Redesigning a nanobody against a MoaD/ThiS family protein

The target is a MoaD/ThiS family protein from Thermogladius: MLEVYIKAYGVLGDYVREGRYTFREGVTVRELVETLVPLEVRRRFSIVVFVNDEPAPESRVVYNGDRVVLLPPSSGG

The starting nanobody, numbered sequentially along its chain: QVQLQESGGGLVQPGGSLRLSCAASGRISSRHLDSWFRQAPGKEREFVATADFASGEAFYADSVQGRFTVSRDNAKNTVYLQMNSLKPEDTAVYYCAIIDYYGGVIVEPYWGQGTQVTVSS

The predicted pose of the binder on its target:
Amino acid sequence: MLEVYIKAYGVLGDYVREGRYTFREGVTVRELVETLVPLEVRRRFSIVVFVNDEPAPESRVVYNGDRVVLLPPSSGG
Amino acid sequence: QVQLQESGGGLVQPGGSLRLSCAASGRISSRHLDSWFRQAPGKEREFVATADFASGEAFYADSVQGRFTVSRDNAKNTVYLQMNSLKPEDTAVYYCAIIDYYGGVIVEPYWGQGTQVTVSS
Repeated sequence: MLEVYIKAYGVLGDYVREGRYTFREGVTVRELVETLVPLEVRRRFSIVVFVNDEPAPESRVVYNGDRVVLLPPSSGG
Repeated sequence: QVQLQESGGGLVQPGGSLRLSCAASGRISSRHLDSWFRQAPGKEREFVATADFASGEAFYADSVQGRFTVSRDNAKNTVYLQMNSLKPEDTAVYYCAIIDYYGGVIVEPYWGQGTQVTVSS
């Protein structure tokens, strides 16, 4: 299991509380977002993810101790 | 194909203000983030602020919230970072970046070359 610190900005803060979360080893950014953010929110917003202050693609693997930021720019879908 | 040029850096006393500019050229999708990052000597680059072009909504790192403001002049295709109440810990090279989020696939951001900000008495 790994522990990551997650902060969600804007409207995403209503769905994802800031704090530490536990995931299985090998979790990707995509899987992390799908676990934390409801589908209806993901349909309305693009979600940009930073890992350790770097923009991260969906396929990026998250590691123990990583800091993850979720931003909800406007979705055009 | 997108080129970014920062300007406006310099030496300023604690408590002072500075406005950075990031002039962009080339085609940029309407679904992008106008972003600022900074790197202090001996440290990793860190997120400072970003603004969503589509909505105008901005997001800030906790360390700069309430002191820094991102804005854009669409006619000049230029992004600004207004920095108020500057502190010595704000000393860094500041980089602008354009993060395209069209289609949900993130590619490498477009980066500027950086502008030095030094906060010192």

All structures here, and all verdicts on whether a swap helps binding, are computed rather than measured.

Round 1. The binder takes A54Q in CDR2, with D100N and V105L in CDR3. The starting design has no reliable placement on the target, so the old residues have no contacts to assign. In the model, these swaps make the binder stickier, and this variant becomes the reference. Leu105 rests against the target's Arg30, Val33, Ile47 and Glu58, Gln54 grazes its Ser74, and Asn100 makes no lasting contact. Leucine's extra reach may help, but the gain belongs to the trio.

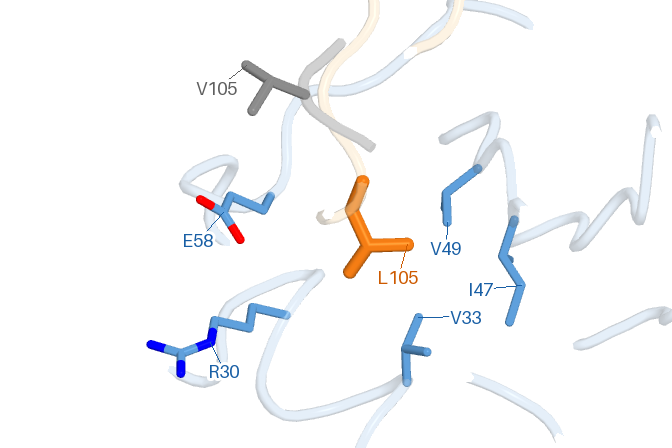
V105L by target Arg30, Val33, Ile47 and Glu58, with the old binder overlaid on the new pose, the old side chain gray, the new one orange and target residues blue. Only one of the repeated predictions is pictured each time, with dashes for its possible hydrogen bonds; the discussion ignores those that don't recur across predictions.

Round 2. R31S alters CDR1 and Y101M alters CDR3. In the reference, Arg31 hydrogen-bonds to the target's Ser46, while Tyr101 lies against that serine, Val48 and Pro73. Were the binder to take both, the predicted result would be a large loss of binding. The variant finds no settled position. Serine lacks arginine's reach and methionine lacks tyrosine's flat face, so either could be responsible.

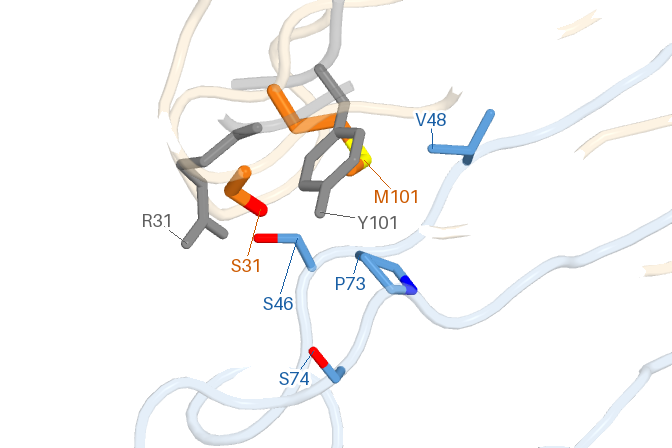
Y101M and R31S near target Ser46, Val48, Pro73 and Ser74.

Round 3. D52K in CDR2 comes with I99V in CDR3. Asp52 sits against the target's Pro73, and Ile99 against its Phe50 and Pro55. Compared with the reference, the pair produces much looser predicted binding, with no dependable pose. Lysine reverses the charge and adds length, while valine takes a carbon from a hydrophobic contact; their effects cannot be separated.

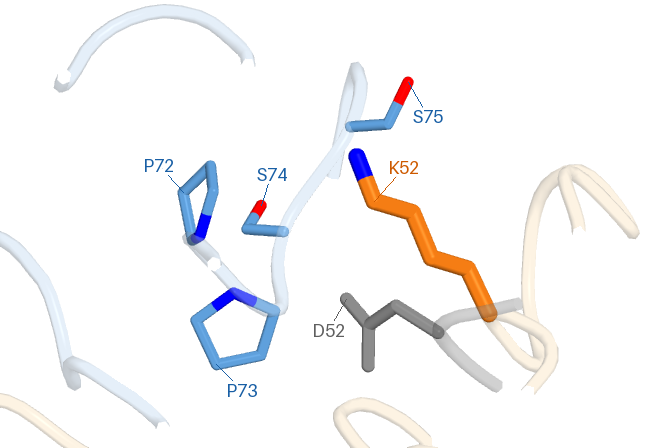
D52K beside target Pro72, Pro73, Ser74 and Ser75.

Round 4. Y101R and V107I both fall in CDR3, where Tyr101 covers the target's Ser46, Val48 and Pro73, and Val107 meets its Val48 and Pro55. The swaps leave the modelled binder far less sticky, and its placement becomes uncertain. Arginine brings charge to a mostly nonpolar patch, which seems the greater disturbance, though isoleucine could also crowd its neighbors.

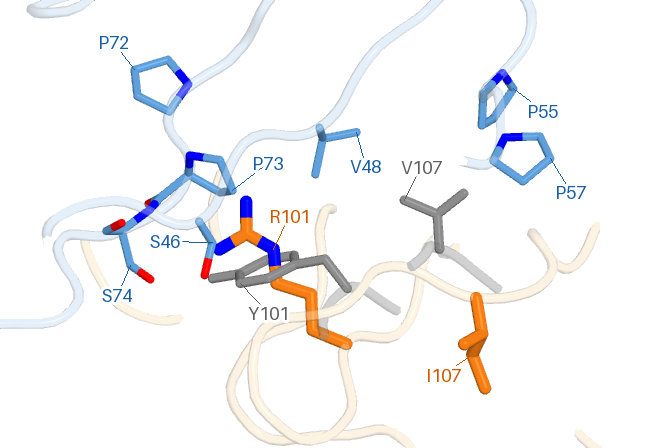
Y101R and V107I overlaid on the reference pose, near target Ser46, Val48, Pro55 and Pro73.

Round 5. F59K in CDR2 joins G104A and L105K in CDR3. Phe59 nestles against the target's Tyr9, Leu71 and Pro72, Gly104 brushes its Glu58, and Leu105 occupies the patch around its Val33 and Ile47. Adopting all three would be expected to weaken binding severely. No clear binding mode survives. Trading two hydrophobic contact residues for lysines is a plausible cause, and alanine's share is unknown.

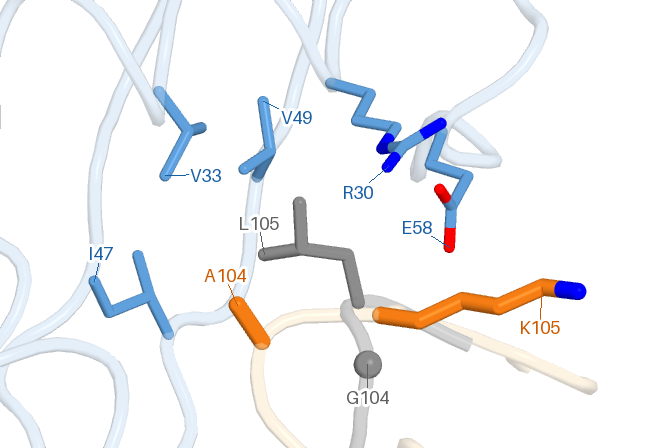
L105K and G104A near target Arg30, Val33, Ile47 and Glu58.

Round 6. Y101T is made alone, replacing the ring that lies over the target's Ser46, Val48 and Pro73. Against the reference, computed binding is much looser, and the binder cannot be placed reliably. This isolates position 101. Threonine keeps a hydroxyl, but is probably too short to cover the same surface.

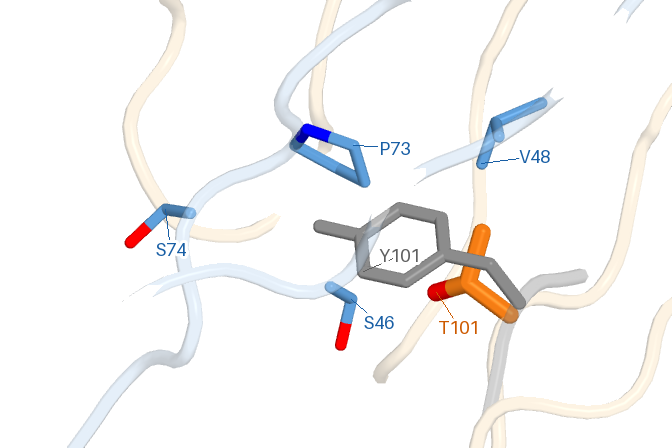
Y101T by target Ser46, Val48, Pro73 and Ser74.

Round 7. L33A in CDR1 accompanies T50L and F59G in CDR2. Leu33 contacts the target's Val48 and Pro73, Thr50 just reaches its Leu71, and Phe59 lies on its Tyr9, Leu71 and Pro72. The set is predicted to make the binder much less sticky, with no convincing pose. Alanine and glycine strip away nonpolar surface, which the leucine at 50 apparently cannot replace.

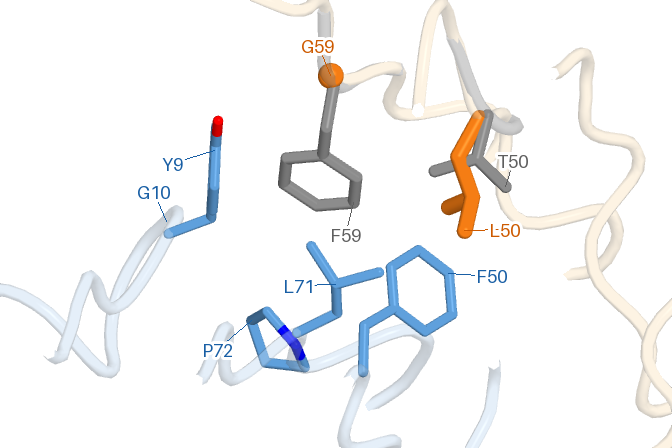
F59G and T50L overlaid on the reference pose, near target Tyr9, Phe50, Leu71 and Pro72.

Round 8. G104K puts a long, charged side chain on a CDR3 residue that only skims the target's Glu58. With this swap, the binder would suffer a large predicted loss of binding. Its position is no longer well defined. Glycine's slight contact does not explain this, but lysine may be too long for the site or be repelled by the target's nearby Arg42.

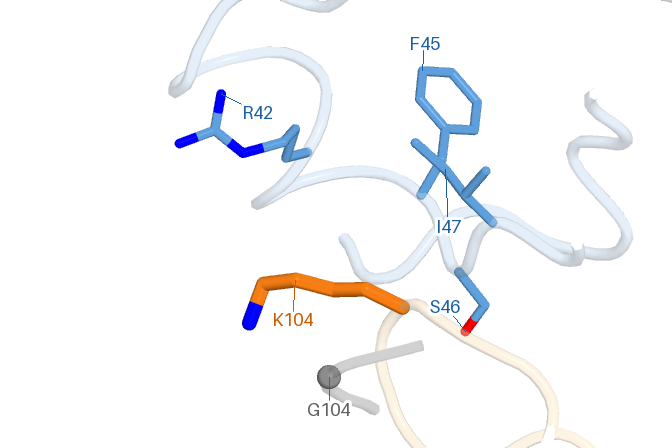
G104K overlaid on the reference pose, near target Arg42, Phe45, Ser46 and Ile47.

Round 9. L105A trims the side chain that touches the target's Arg30, Val33, Ile47 and Glu58. Set beside the reference, it gives roughly equivalent predicted binding, and the reference stays. Ala105 keeps only a glancing contact with Glu58. The binder's Leu33 also loses target Pro73, and its Val107 loses target Val48. The contacts don't explain why this costs so little, but the result cautions against crediting leucine for round 1.

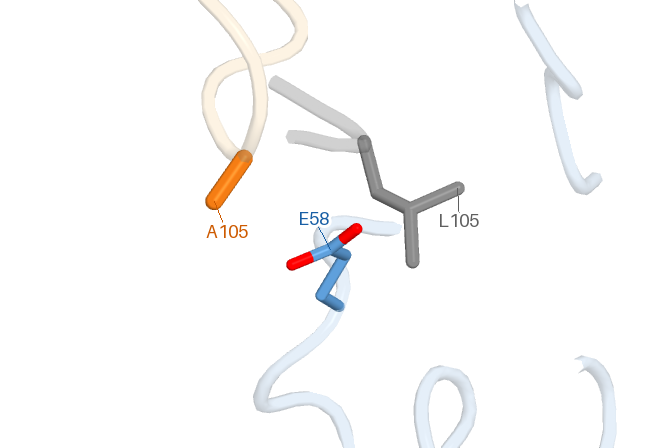
L105A beside target Glu58, with the old binder overlaid on the new pose.

Round 10. Y101I offers a branched aliphatic residue in place of the tyrosine on the target's Ser46, Val48 and Pro73. The modelled binder becomes far less sticky and has no trustworthy placement. Neither threonine's hydroxyl nor isoleucine's hydrophobicity is enough, which suggests that the site needs the breadth and shape of the ring.

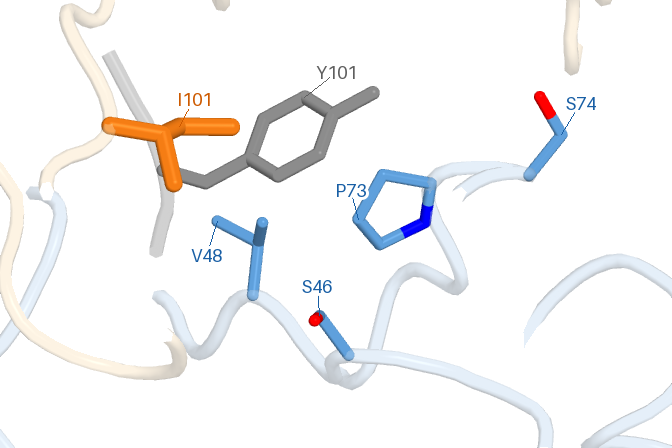
Y101I by target Ser46, Val48, Pro73 and Ser74.

Round 11. L33W, S55L and L105M alter one residue in each CDR. Leu33 meets the target's Val48 and Pro73, Ser55 grazes that proline, and Leu105 sits by its Val33 and Ile47. Taking these on would bring a steep fall in predicted binding, with the pose unresolved. Tryptophan and leucine may overfill the space around Pro73, although methionine cannot be cleared.

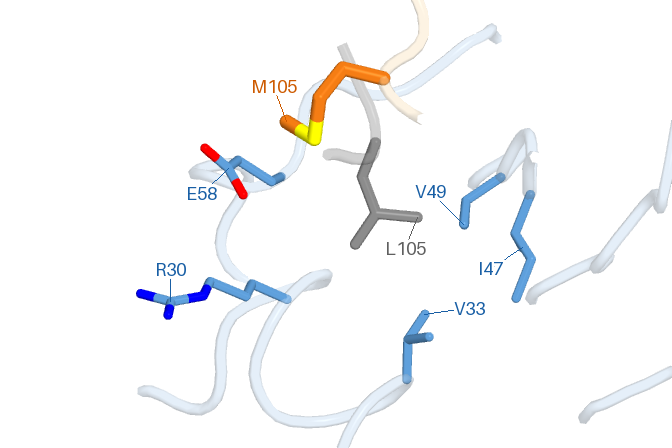
L105M overlaid on the reference pose, near target Arg30, Val33, Ile47 and Glu58.

Round 12. F59V is paired with V107L. Phe59 leans on the target's Tyr9, Leu71 and Pro72, and Val107 on its Val48 and Pro55. Relative to the reference, computed binding is much looser, and no firm pose emerges. Both sites stay hydrophobic, so size or shape probably matters at one or both.

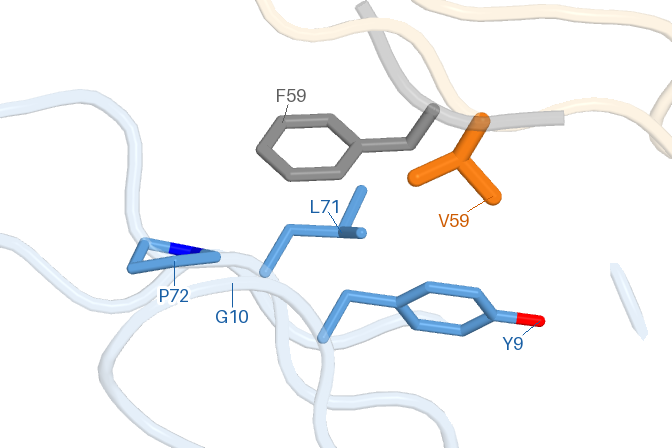
F59V near target Tyr9, Gly10, Leu71 and Pro72.

Round 13. E57I and F59I change neighboring CDR2 residues. Glu57 lightly touches the target's Gly10 and Pro72, next to Phe59 on its Tyr9, Leu71 and Pro72. The pair makes the binder less sticky in the prediction, a plain drop but milder than the earlier ones. Placement is again uncertain. Isoleucine at 57 might partly make up for the missing ring, though neither swap is tested alone.

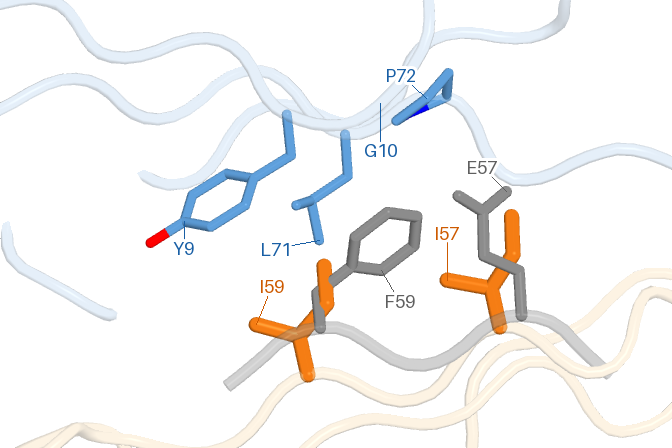
F59I and E57I near target Tyr9, Gly10, Leu71 and Pro72.

Round 14. F59L comes with G104K, changing the ring on the target's Tyr9, Leu71 and Pro72 and the glycine at the edge of its Glu58. The expected result is a heavy loss of binding, without a credible pose. G104K does as much by itself, so we learn little about leucine at 59.

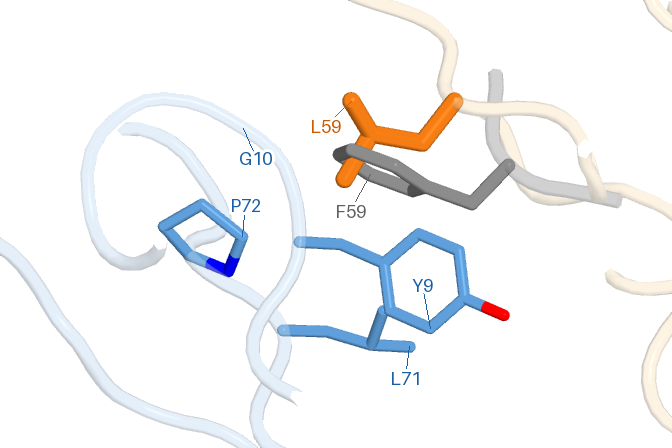
F59L near target Tyr9, Gly10, Leu71 and Pro72.

Round 15. D52N removes a charge beside the target's Pro73, and V107T changes a residue lying on its Val48 and Pro55. Compared with the reference, predicted binding is far looser, and the complex is poorly defined. Both swaps nearly preserve shape, which points to chemistry: the carboxylate may matter, or threonine's hydroxyl may be unwelcome on a nonpolar surface.

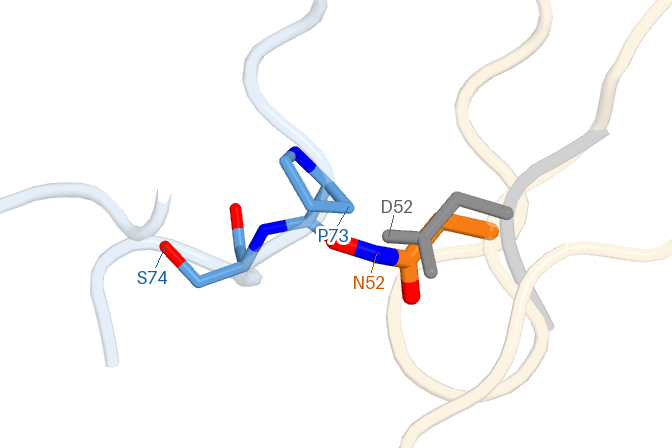
D52N beside target Pro73 and Ser74.

Round 16. I99F, Y101D and L105V all lie in CDR3. Ile99 contacts the target's Phe50 and Pro55, Tyr101 its Ser46, Val48 and Pro73, and Leu105 the patch around its Ile47. The model finds the binder much less sticky and cannot settle on a placement. Given the single swaps at 101, losing tyrosine is probably enough, whatever the other two contribute.

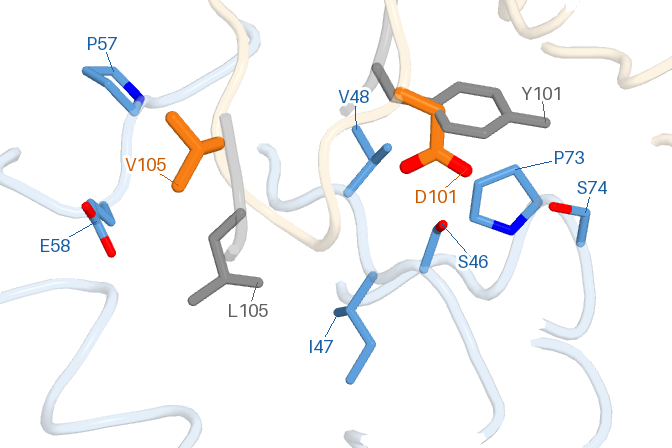
L105V and Y101D overlaid on the reference pose, near target Ser46, Ile47, Val48, Glu58 and Pro73.

Round 17. I28T in CDR1 is combined with G104T in CDR3. Ile28 has no persistent target contact, and Gly104 only brushes the target's Glu58. Taking both improves predicted binding, and this variant becomes the reference. Thr104 hydrogen-bonds to the backbone of target Phe45 and rests against Ile47. The binder's Gly103 backbone now bonds to target Ser46, and its Leu105 backbone to the backbones of target Ile47 and Glu58. A short polar side chain seems to anchor the loop where lysine could not. Thr28 stays out of contact, making Thr104 the likelier contributor, though it is not isolated.

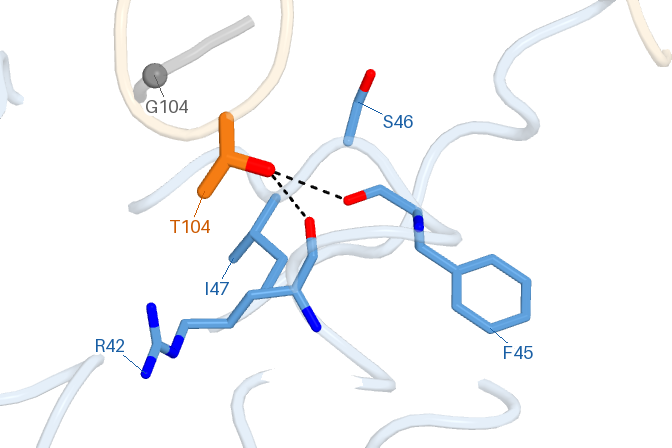
G104T near target Arg42, Phe45, Ser46 and Ile47.

Round 18. I106G removes a CDR3 side chain that makes only marginal contact with the target's Glu58. Against the new reference, it produces much tighter predicted binding and is kept. Gly106 itself has no stable contact, but its neighbors rearrange. Leu105 gives up both backbone hydrogen bonds, Thr104 pairs backbone to backbone with target Ile47, and the backbone of the binder's framework Phe47 gains a bond to target Asp53. Glycine's flexibility, or simply the lost bulk, probably lets the loop and framework seat better.

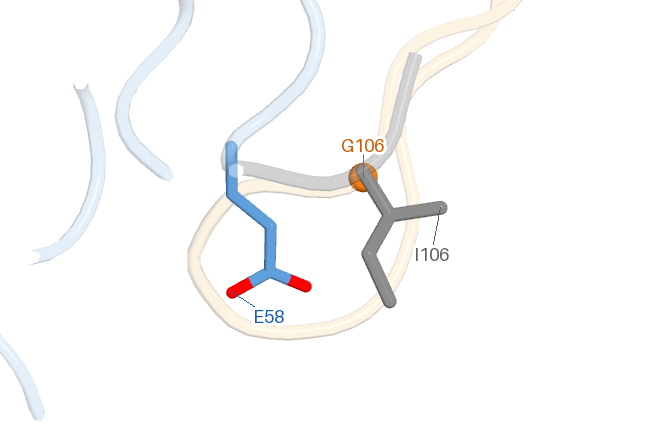
I106G beside target Glu58.

The best design carries I28T, A54Q, D100N, G104T, V105L and I106G. It has a confidently modelled interface and far better predicted binding than the start: QVQLQESGGGLVQPGGSLRLSCAASGRTSSRHLDSWFRQAPGKEREFVATADFQSGEAFYADSVQGRFTVSRDNAKNTVYLQMNSLKPEDTAVYYCAIINYYGTLGVEPYWGQGTQVTVSS

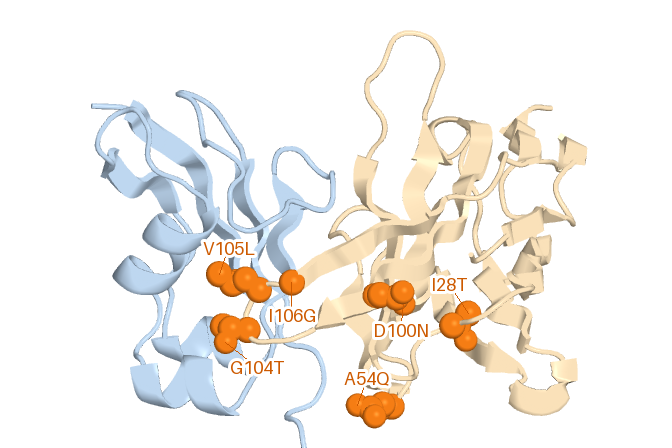
The final complex, with the target pale blue, the binder pale orange and side chains that differ from the start as orange spheres.

The predictions favor a binder that covers the target's nonpolar surface around Val48, Phe50, Pro55 and Leu71 to Pro73 with closely fitted side chains. The clearest need is the binder's Tyr101, where neither a small polar nor an aliphatic residue substitutes. They also favor keeping aromatic Phe59, modest aliphatic residues at Leu33, Ile99 and Val107, and Arg31 and Asp52, which hydrogen-bond to target Ser46 and the Ser74 backbone. These positions were only changed in combinations, so that evidence is weaker.

The binder's framework contributes too, though it was never varied. Phe37, Phe47 and Trp111, along with CDR3 Pro109, cover the target's Phe50 and Pro55 between them, and Asp62 forms a salt bridge with target Lys7. The binder's Glu46 lies close to target Asp53, a possible repulsion left untested.

In CDR3, the predictions favor backbone hydrogen bonds to the target's Ser46 and Ile47, with threonine at 104 and glycine at 106, while 105 tolerated alanine as well as leucine when tested. They argue against losing the ring at 101, putting lysine at 104 or restoring isoleucine at 106, and, less firmly, against adding charge or much bulk to the existing hydrophobic contacts.